Q: The site on this target, a sulfatase-modifying factor enzyme-like domain-containing protein from Nitrospinota, mixes greasy side chains with exposed backbone and charges of both signs. How can a 68-residue minibinder cover the first while satisfying the rest?

The target sequence is: MVLIPGGTLEWVASGTPRHSILPAFYIDKYEVTQRDYLAVMGNNPAFFKGPNRPVEKVSWYLASTYCSRRGKRLPSEEEWEYSVQAGRATRFYWGNVWDGDYAWGKSNADKQTHPVGKKKPNAMGLYDLSGNVGEWTASDHELGGKAIRGGSWRNGTAGLETRHRIMDDPRRRFHYVGFRCALSAQ

The starting binder is: SRRRREFYRYYRLIQYAYDTGRISSEEYRFFLRLLRAQLNGGDSSSLSSAKLIDAFGFDDDDVAEVAQ

Predicted starting complex, target first:
């Protein structure tokens, strides 16, 4: 995990500017892998098989249970956004121009997930925050369901921007949605 | 509920259209406003899967991808 210092987040939720104050927290460097998921949960639900690929085809409840069994939790949407930005206000966490060296998206993923940590990290040393799989968060979305962040292997550049937010039914299991865990520092 | 399941279905169609570049950011915000109005008890007859599929120009492969 990486320690993220506390601070102030300036962000936008559905067109509304938000100002959030966060205590320090830990967040996983990688999306949870199929190997790690199998070790904790006893099965591998993933559509795209590979031990170092992110697990996907997990509900919000299964993702939350996995993190809880590790003594962790799902990150809030604010925690996720703050970790990704790493002090930047650019379109992507690496800048304002698409760069396939940082993310697995529609142009380079060949319609599948890939092993975690193969693209360049953000300034905090976090990998695959944009692309590969979208990531469940602990947060409710204003349209209902749970917020999902980061976009996936199936997204074009609009869906891979740092501020991109979607939601879905927490019971659903998509071959393009996985997760990572977080932990309060206190 | 059937209304809530329809809401998620419409949302996924709109979201896929935006994520794949089939609609602009302005169109995306427009469709989300319609969807949000429907959630708050608005006229649901203005949205249907068939109308959205047609409006976005989705083929059978697009529909199959959204349904996964």
């Amino acid at each position: 995990m990486v320690l993220i210092p506390g601070g102030t987040l300036e962000w936008v939720a559905s067109g509304t500017p938000r100002h959030s104050i966060l205590p320090a927290f830990y967040i996983d460097k990688y999306e949870v892998t199929q190997r790690d998921y199998l070790a904790v949960m006893g099965n591998n639900p993933a559509f795209f098989k590979g031990p170092n690929r992110p697990v996907e085809k997990v509900s919000w409840y299964l993702a939350s249970t996995y993190c809880s069994r590790r003594g962790k939790r799902l990150p809030s949407e604010e925690e996720w956004e703050y970790s990704v930005q790493a002090g930047r206000a650019t379109r992507f966490y690496w800048g304002n121009v698409w760069d396939g060296d940082y993310a697995w998206g529609k142009s380079n993923a060949d319609k599948q997930t890939h092993p975690v940590g193969k693209k360049k990290p953000n300034a905090m040393g976090l990998y695959d925050l944009s692309g590969n799989v979208g990531e469940w968060t602990a947060s409710d979305h204003e349209l209902g369901g749970k917020a999902i962040r980061g976009g996936s292997w199936r997204n074009g550049t609009a869906g891979l921007e740092t501020r991109h937010r979607i939601m879905d039914d927490p019971r659903r299991r998509f071959h393009y949605v996985g997760f990572r865990c977080a932990l309060s520092a206190q | 509920s059937r209304r809530r399941r329809e809401f998620y279905r419409y949302y996924r169609l709109i979201q896929y259209a935006y994520d794949t570049g089939r609609i602009s950011s302005e169109e995306y915000r427009f469709f989300l406003r319609l969807l949000r109005a429907q959630l708050n008890g608005g006229d649901s007859s203005s949205l249907s899967s068939a109308k959205l599929i047609d409006a976005f120009g989705f083929d059978d492969d697009d529909v199959a991808e959204v349904a996964q």

A: Its first helix lies across the target's Leu143, Ile166 and Met167, with the second and fourth helices adding contacts. Every structure and effect here comes from prediction, and none from a binding measurement.

Q: Each round mutates the best design so far, beginning with Tyr11→His, Leu39→Glu and Ala67→Val. Binder Tyr11 packs against target Leu143, Ile166 and Met167 and hydrogen-bonds to the Met167 backbone. Leu39 grazes target Leu143, and Ala67 target Arg172. What happens?

A: Predicted binding is much weaker, and no reliable complex emerges. Tyr11 has the most contact to lose, making it the likeliest cause, though it does not change alone.

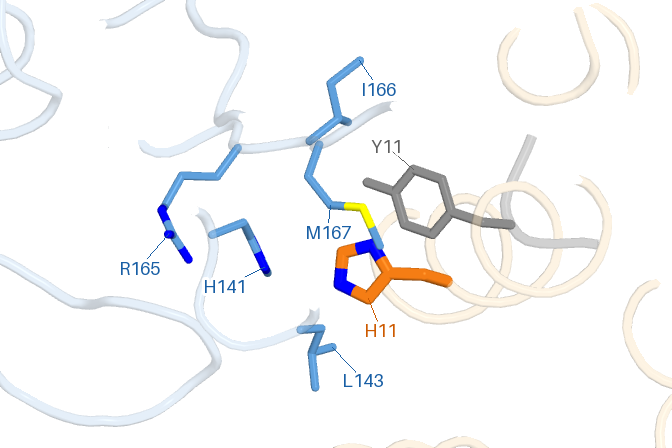
Tyr11→His near target Leu143, Ile166 and Met167, with the old side chain gray, the new one orange and target residues blue. These views use one predicted model apiece and draw its polar contacts as dashes; the text goes by what most predictions agree on, which may be fewer bonds.

Q: What about Tyr11→His with Gln68→Glu? Binder Gln68 lies against target His175 and hydrogen-bonds to it.

A: This is expected to be a far weaker binder, again without a trustworthy placement. The shared mutation suggests that histidine is too small or polar for position 11.

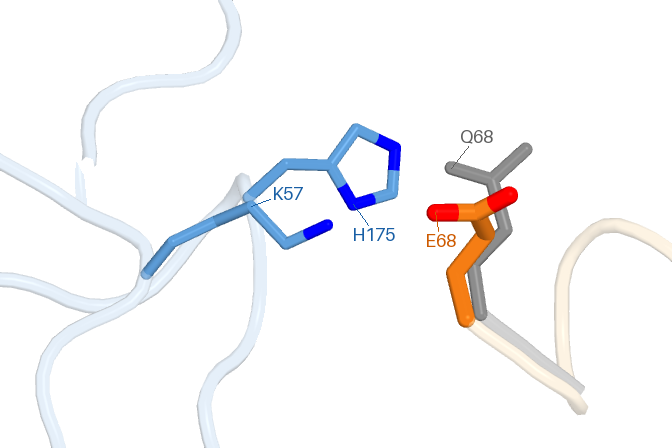
Gln68→Glu with target Lys57 and His175.

Q: Next are Gln15→Glu and Ala67→Leu. Binder Gln15 rests on target Ile166, while Ala67 only skims target Arg172.

A: Predicted binding is much stronger, and this becomes the best design so far. Glu15 keeps the Ile166 contact and hydrogen-bonds to target His164, whereas Leu67 finds no steady partner. Binder Tyr28 now packs against His164, and Asp19 trades a backbone-to-backbone bond with target Gly156 for side-chain bonds to the Gly156 and Gly159 backbone. Binder Tyr16 leaves target Arg154. Glutamate, a good hydrogen-bond acceptor, plausibly drives the gain, but it is not isolated.

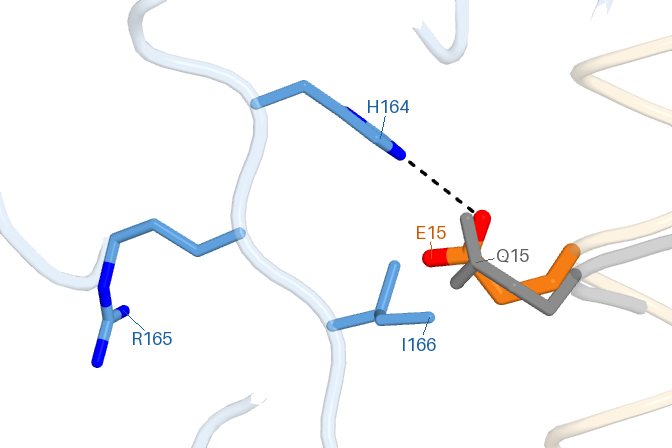
Gln15→Glu beside target His164, Arg165 and Ile166.

Q: On that background, how do Tyr8→His, Asp19→Arg and Leu39→Val fare? Binder Tyr8 hydrogen-bonds to the target's Gly145 backbone and covers Met167, Asp168 and Asp169. Asp19 bonds to target Asn155, Gly156 and Gly159, and Leu39 now packs against target Leu143.

A: They are predicted to be very damaging, leaving the binder's position uncertain. Arginine cannot accept hydrogen bonds as aspartate does, and the smaller residues probably cover less surface.

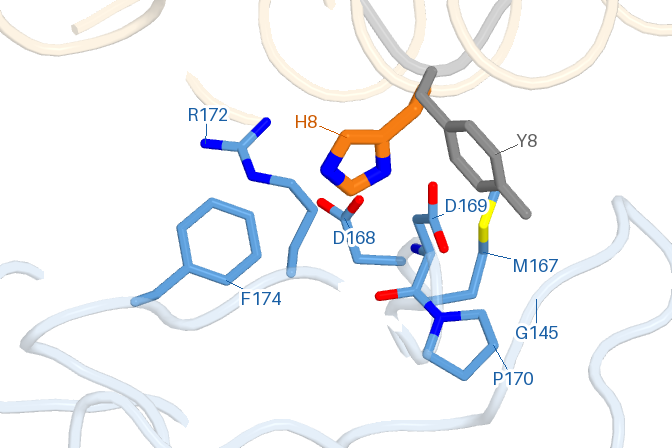
Tyr8→His, overlaid on the earlier pose, near target Gly145, Met167 and Asp169.

Q: Suppose Tyr11→His, at the target's greasy patch, comes with Tyr18→Lys. Binder Tyr18 lies against target Ala158 and His164.

A: A much weaker binder is expected. His11 keeps the Met167 backbone bond but loses Leu143, Lys18 merely brushes Ala158, and binder Tyr28 leaves His164. Preserving a hydrogen bond apparently cannot make up for the lost packing.

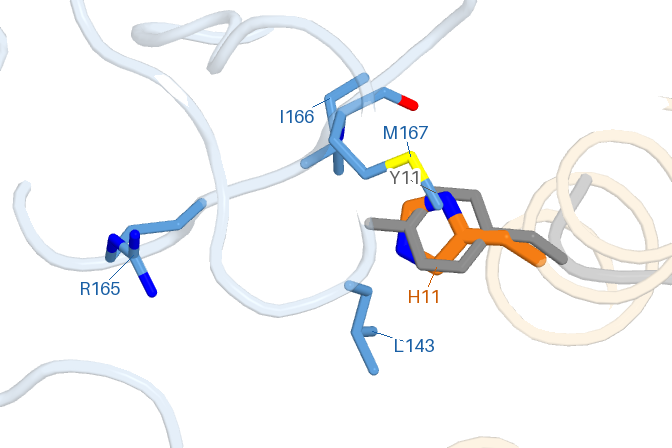
Tyr11→His among target Leu143, Ile166 and Met167.

Q: And Phe7→Lys with Asp19→Thr? Binder Phe7 covers target Leu143 and Met167, and Asp19 bonds to the target's Asn155 loop.

A: Predicted binding weakens sharply. Lys7 hydrogen-bonds to the Leu143 backbone but gives up the ring's packing. Thr19 touches target Gly159 and His164 without aspartate's hydrogen bonds, and binder Arg12 gains packing against target Asp168. Either loss could explain the drop.

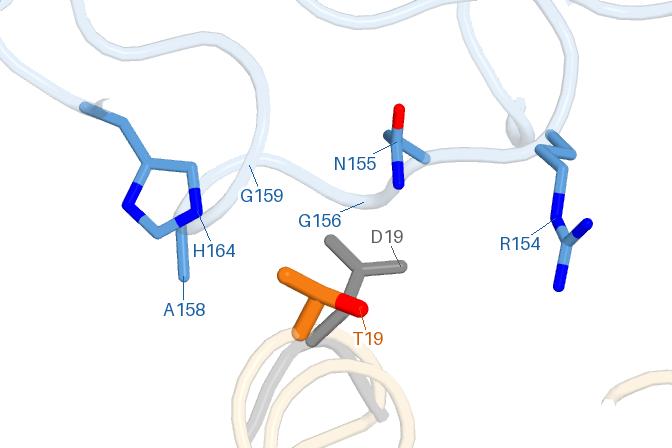
Asp19→Thr near target Asn155, Gly156, Gly159 and His164.

Q: The next round pairs Arg12→Asn with Tyr18→Lys. Binder Arg12 forms a salt bridge with target Asp168, though close to the like-charged Arg172, and Tyr18 sits on target Ala158 and His164.

A: The pair is predicted to be highly damaging, with no dependable binding arrangement. Neutral asparagine cannot form the salt bridge, but Lys18 may account for much of the loss.

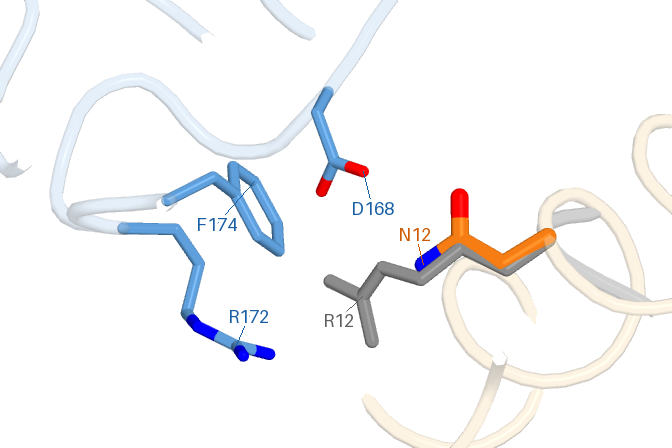
Arg12→Asn, overlaid on the earlier pose, with target Asp168, Arg172 and Phe174.

Q: What of Tyr11→Phe, Tyr28→Phe and Glu65→Val? Binder Tyr11 bonds to the target's Met167 backbone, Tyr28 meets target His164, and Glu65 makes a salt bridge and backbone hydrogen bond with target Arg154.

A: Predicted binding is weaker. Both rings keep their packing, but Phe11 lacks the hydroxyl for the backbone bond, and Val65 scarcely reaches Arg154. Those polar losses are the probable cost.

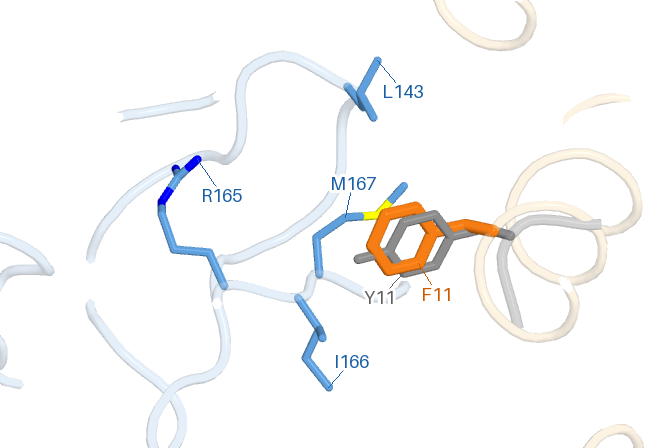
Tyr11→Phe beside target Leu143, Ile166 and Met167.

Q: Then come Tyr8→Lys, Glu15→Gln and Glu65→Met. Binder Tyr8 covers target Met167 through Asp169, Glu15 bonds to target His164, and Glu65 pairs with target Arg154.

A: The variant is expected to be a much weaker binder and cannot be placed reliably. Lysine might seem suited to the nearby aspartates, but it offers no flat face, and both glutamate charges disappear alongside it.

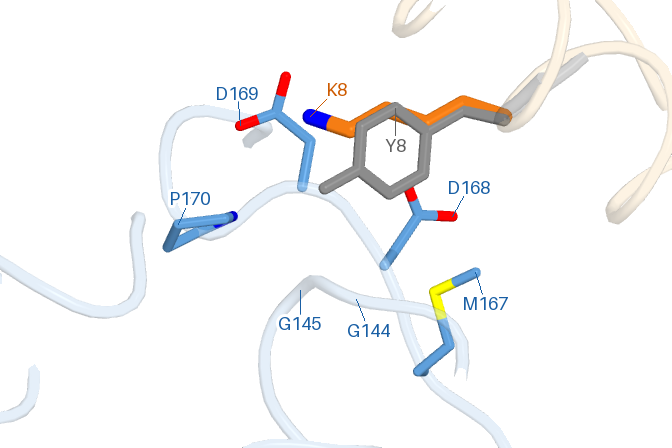
Tyr8→Lys, overlaid on the earlier pose, near target Met167, Asp168 and Asp169.

Q: How about Tyr8→Phe with Arg36→Met? Binder Tyr8 bonds to the target's Gly145 backbone, and Arg36 leans on target Leu143.

A: These are predicted to be tolerated, with little net change, and are not carried forward. Phe8 keeps the packing without the hydrogen bond, and Met36 touches target Glu142 and Leu143. Binder Arg4 gains a salt bridge to target Asp169 and Gln68 a bond to target His175, while Phe7 loses Met167. The ring at position 8 seems to matter more than its hydroxyl, although those gains could mask a cost.

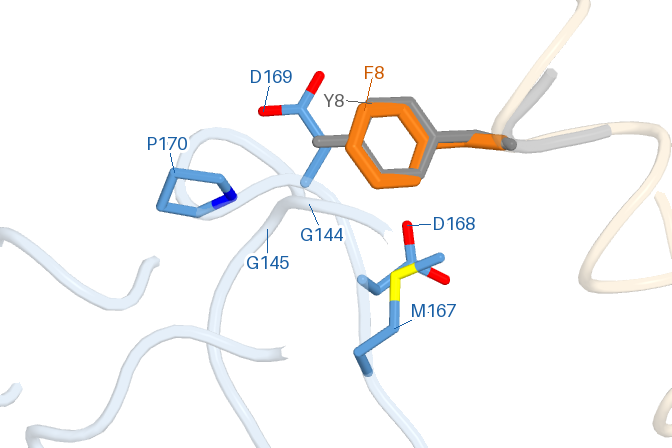
Tyr8→Phe near target Gly145, Met167, Asp168 and Asp169.

Q: What follows from Arg4→Asp and Tyr18→Asp? Binder Arg4 has no stable contact in the best design so far, while Tyr18 covers target Ala158 and His164.

A: Predicted binding is far weaker, with no convincing complex. Aspartate is probably too short and polar to replace the ring, and Asp4 could also repel target Asp169.

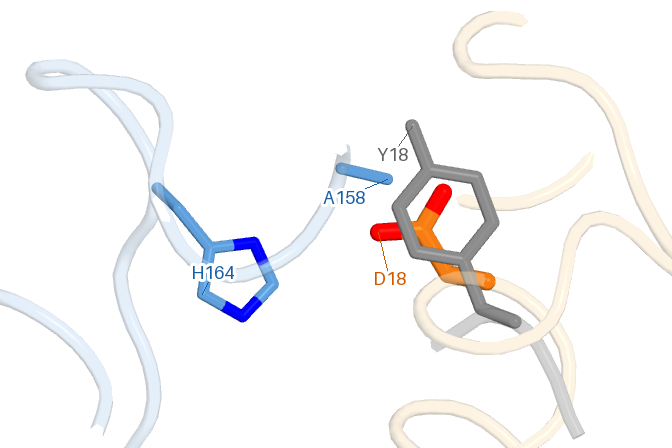
Tyr18→Asp with target Ala158 and His164.

Q: Consider Arg12→Gln, Glu15→Gly and Arg36→Phe. These binder positions contact target Asp168, His164 with Ile166, and Leu143, respectively.

A: The combination is predicted to be severely damaging, and its placement is unresolved. It removes the side chains behind a salt bridge and a hydrogen bond, and glycine may also loosen the first helix.

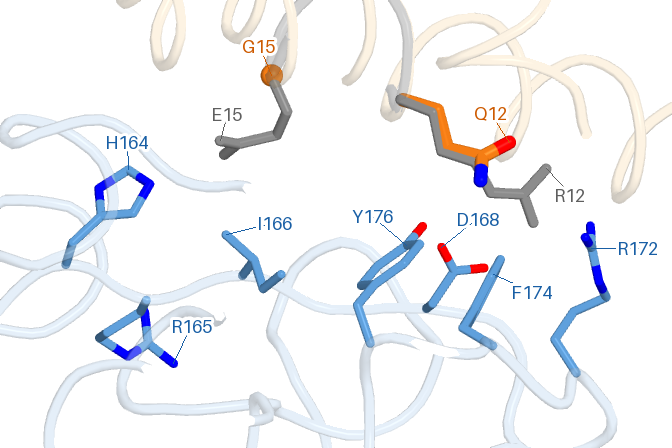
Arg12→Gln and Glu15→Gly, overlaid on the earlier pose, near target His164, Ile166 and Asp168.

Q: And Tyr8→Asn with Tyr28→Gln? The binder's rings lie against target Met167 and His164, respectively.

A: This is expected to be a much weaker binder, with no clear docking position. Amides can hydrogen-bond, but presumably cannot replace broad aromatic surfaces.

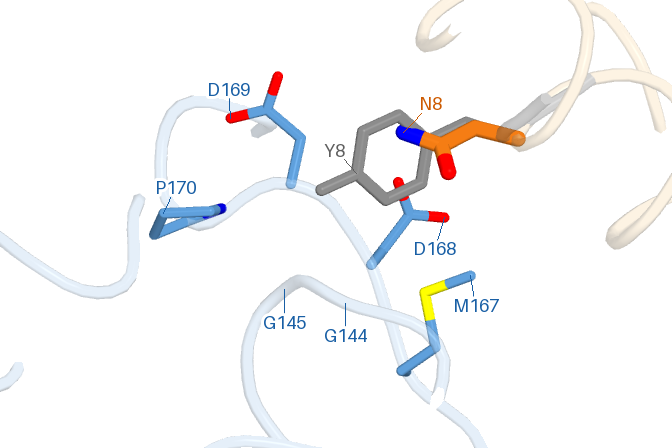
Tyr8→Asn near target Gly145, Met167 and Asp169.

Q: Next come Tyr11→Gln, Asp19→Glu and Arg36→Leu. Binder Tyr11 and Arg36 share target Leu143, and Asp19 bonds to the target's Asn155 loop.

A: Predicted binding falls steeply, and no credible complex forms. Glutamate keeps the charge but may be too long for that loop. Losing the Tyr11 ring could equally be enough.

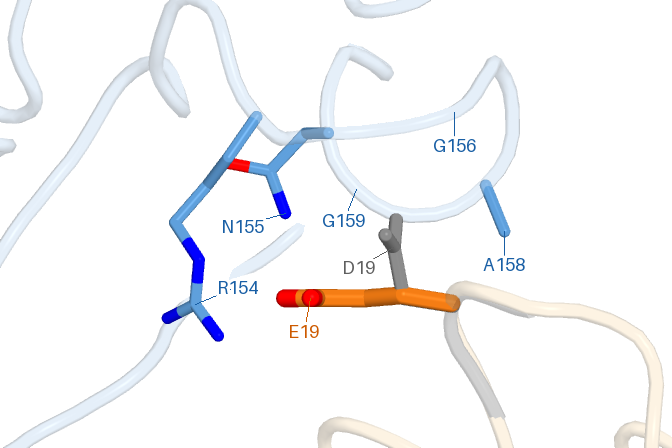
Asp19→Glu, overlaid on the earlier pose, with target Asn155, Gly156 and Gly159.

Q: What do Phe7→Val and Tyr28→Gln do? Binder Phe7 spans target Leu143 and Met167, and Tyr28 rests against target His164.

A: They are predicted to be damaging. Both replacements hardly reach those partners, and binder Tyr11 loses its Met167 backbone bond, although Gln68 settles against target His175. Valine is hydrophobic, so reach appears to matter too.

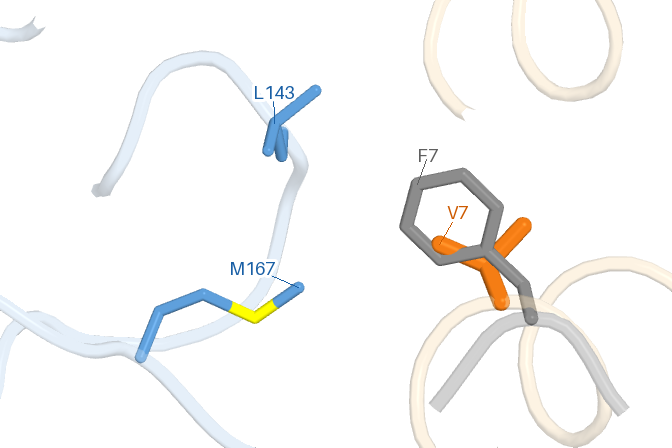
Phe7→Val with target Leu143 and Met167.

Q: What about Glu15→Asp and Tyr18→Glu? Binder Glu15 contacts target His164 and Ile166, and Tyr18 contacts target His164 and Ala158.

A: A far weaker binder is expected. Both new residues make only glancing contact, and binder Tyr28 loses His164. Aspartate seems too short at position 15, and extra negative charge evidently does not rescue this patch.

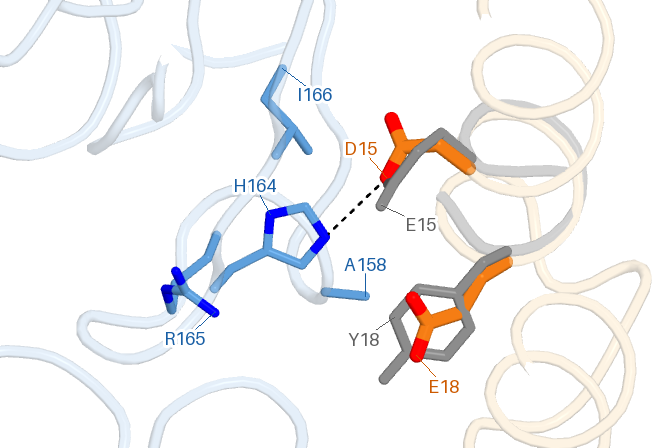
Glu15→Asp and Tyr18→Glu near target Ala158, His164 and Ile166.

Q: How do Tyr18→Trp, Leu39→Ile and Val66→Leu compare? Binder Tyr18 covers target Ala158 and His164, Leu39 meets target Leu143, and Val66 grazes target Arg154.

A: Predicted binding is weaker. Each replacement keeps its contacts, and binder Arg12 adds packing against target Asp168, but Tyr28 loses His164. The bulkier tryptophan may crowd it out, though the contacts do not settle this.

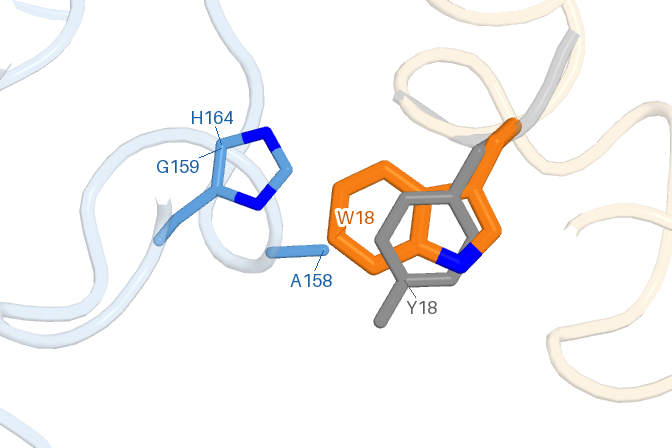
Tyr18→Trp beside target Ala158, Gly159 and His164.

Q: And Leu39→Lys, Val66→Ala and Gln68→Glu? Binder Leu39 packs against target Leu143, Val66 skims target Arg154, and Gln68 now only brushes target Arg172 and His175.

A: This is expected to be a stronger binder and becomes the best design so far. Lys39 hydrogen-bonds to the Leu143 backbone, and binder Leu32 now packs against that residue. Glu68 rests on His175, while Ala66 remains marginal. Binder Arg4 gains a salt bridge to target Asp169, albeit near Arg171, and Glu65 loses its salt bridge to Arg154. Lysine may help by reaching a backbone carbonyl, but no mutation can take sole credit.

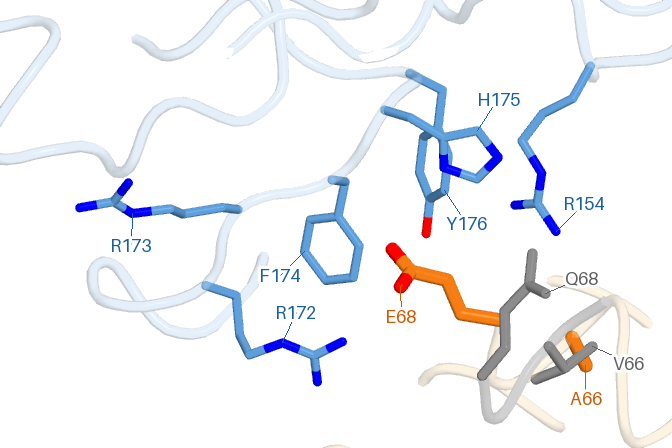
Gln68→Glu and Val66→Ala near target Arg154, Arg172 and His175.

Q: Which design is best overall?

A: That one, carrying Gln15→Glu, Leu39→Lys, Val66→Ala, Ala67→Leu and Gln68→Glu. Its predicted binding is much stronger than the starting design's, and its interface is modelled with confidence.

Its sequence is: SRRRREFYRYYRLIEYAYDTGRISSEEYRFFLRLLRAQKNGGDSSSLSSAKLIDAFGFDDDDVAEALE

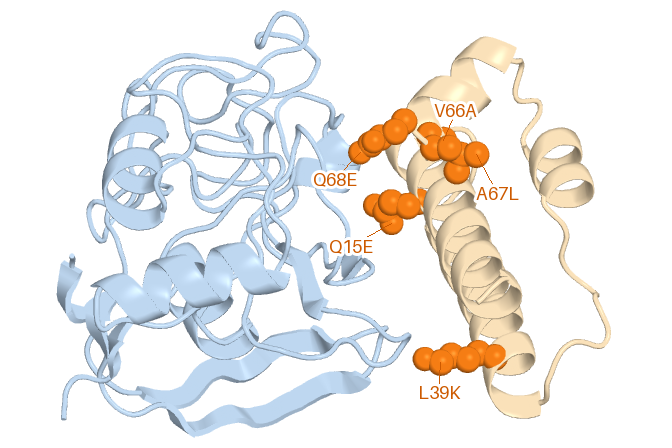
The final complex, with the target pale blue, the binder pale orange and side chains that differ from the start as orange spheres.

Q: So what does this target want from a binder?

A: Mutations always come in groups here, so each preference is an inference. The predictions favor an aromatic face on the first helix, with binder Phe7, Tyr8 and Tyr11 over the target's Leu143, Ile166 and Met167 patch. Position 11 seems to need both a large ring and a hydrogen-bond donor, whereas phenylalanine may suffice at 8. Binder Tyr18 and Tyr28 supply further rings against target His164.

Around these, the predictions favor charges with the appropriate reach: binder Glu15 for target His164, Asp19 for the Asn155 loop, Arg12 for Asp168 and Lys39 for the Leu143 backbone. The binder's tail appears more accommodating. The predictions argue against small or polar replacements for the rings, extra bulk at position 18, and changes to the length or charge of the acids at 15 and 19.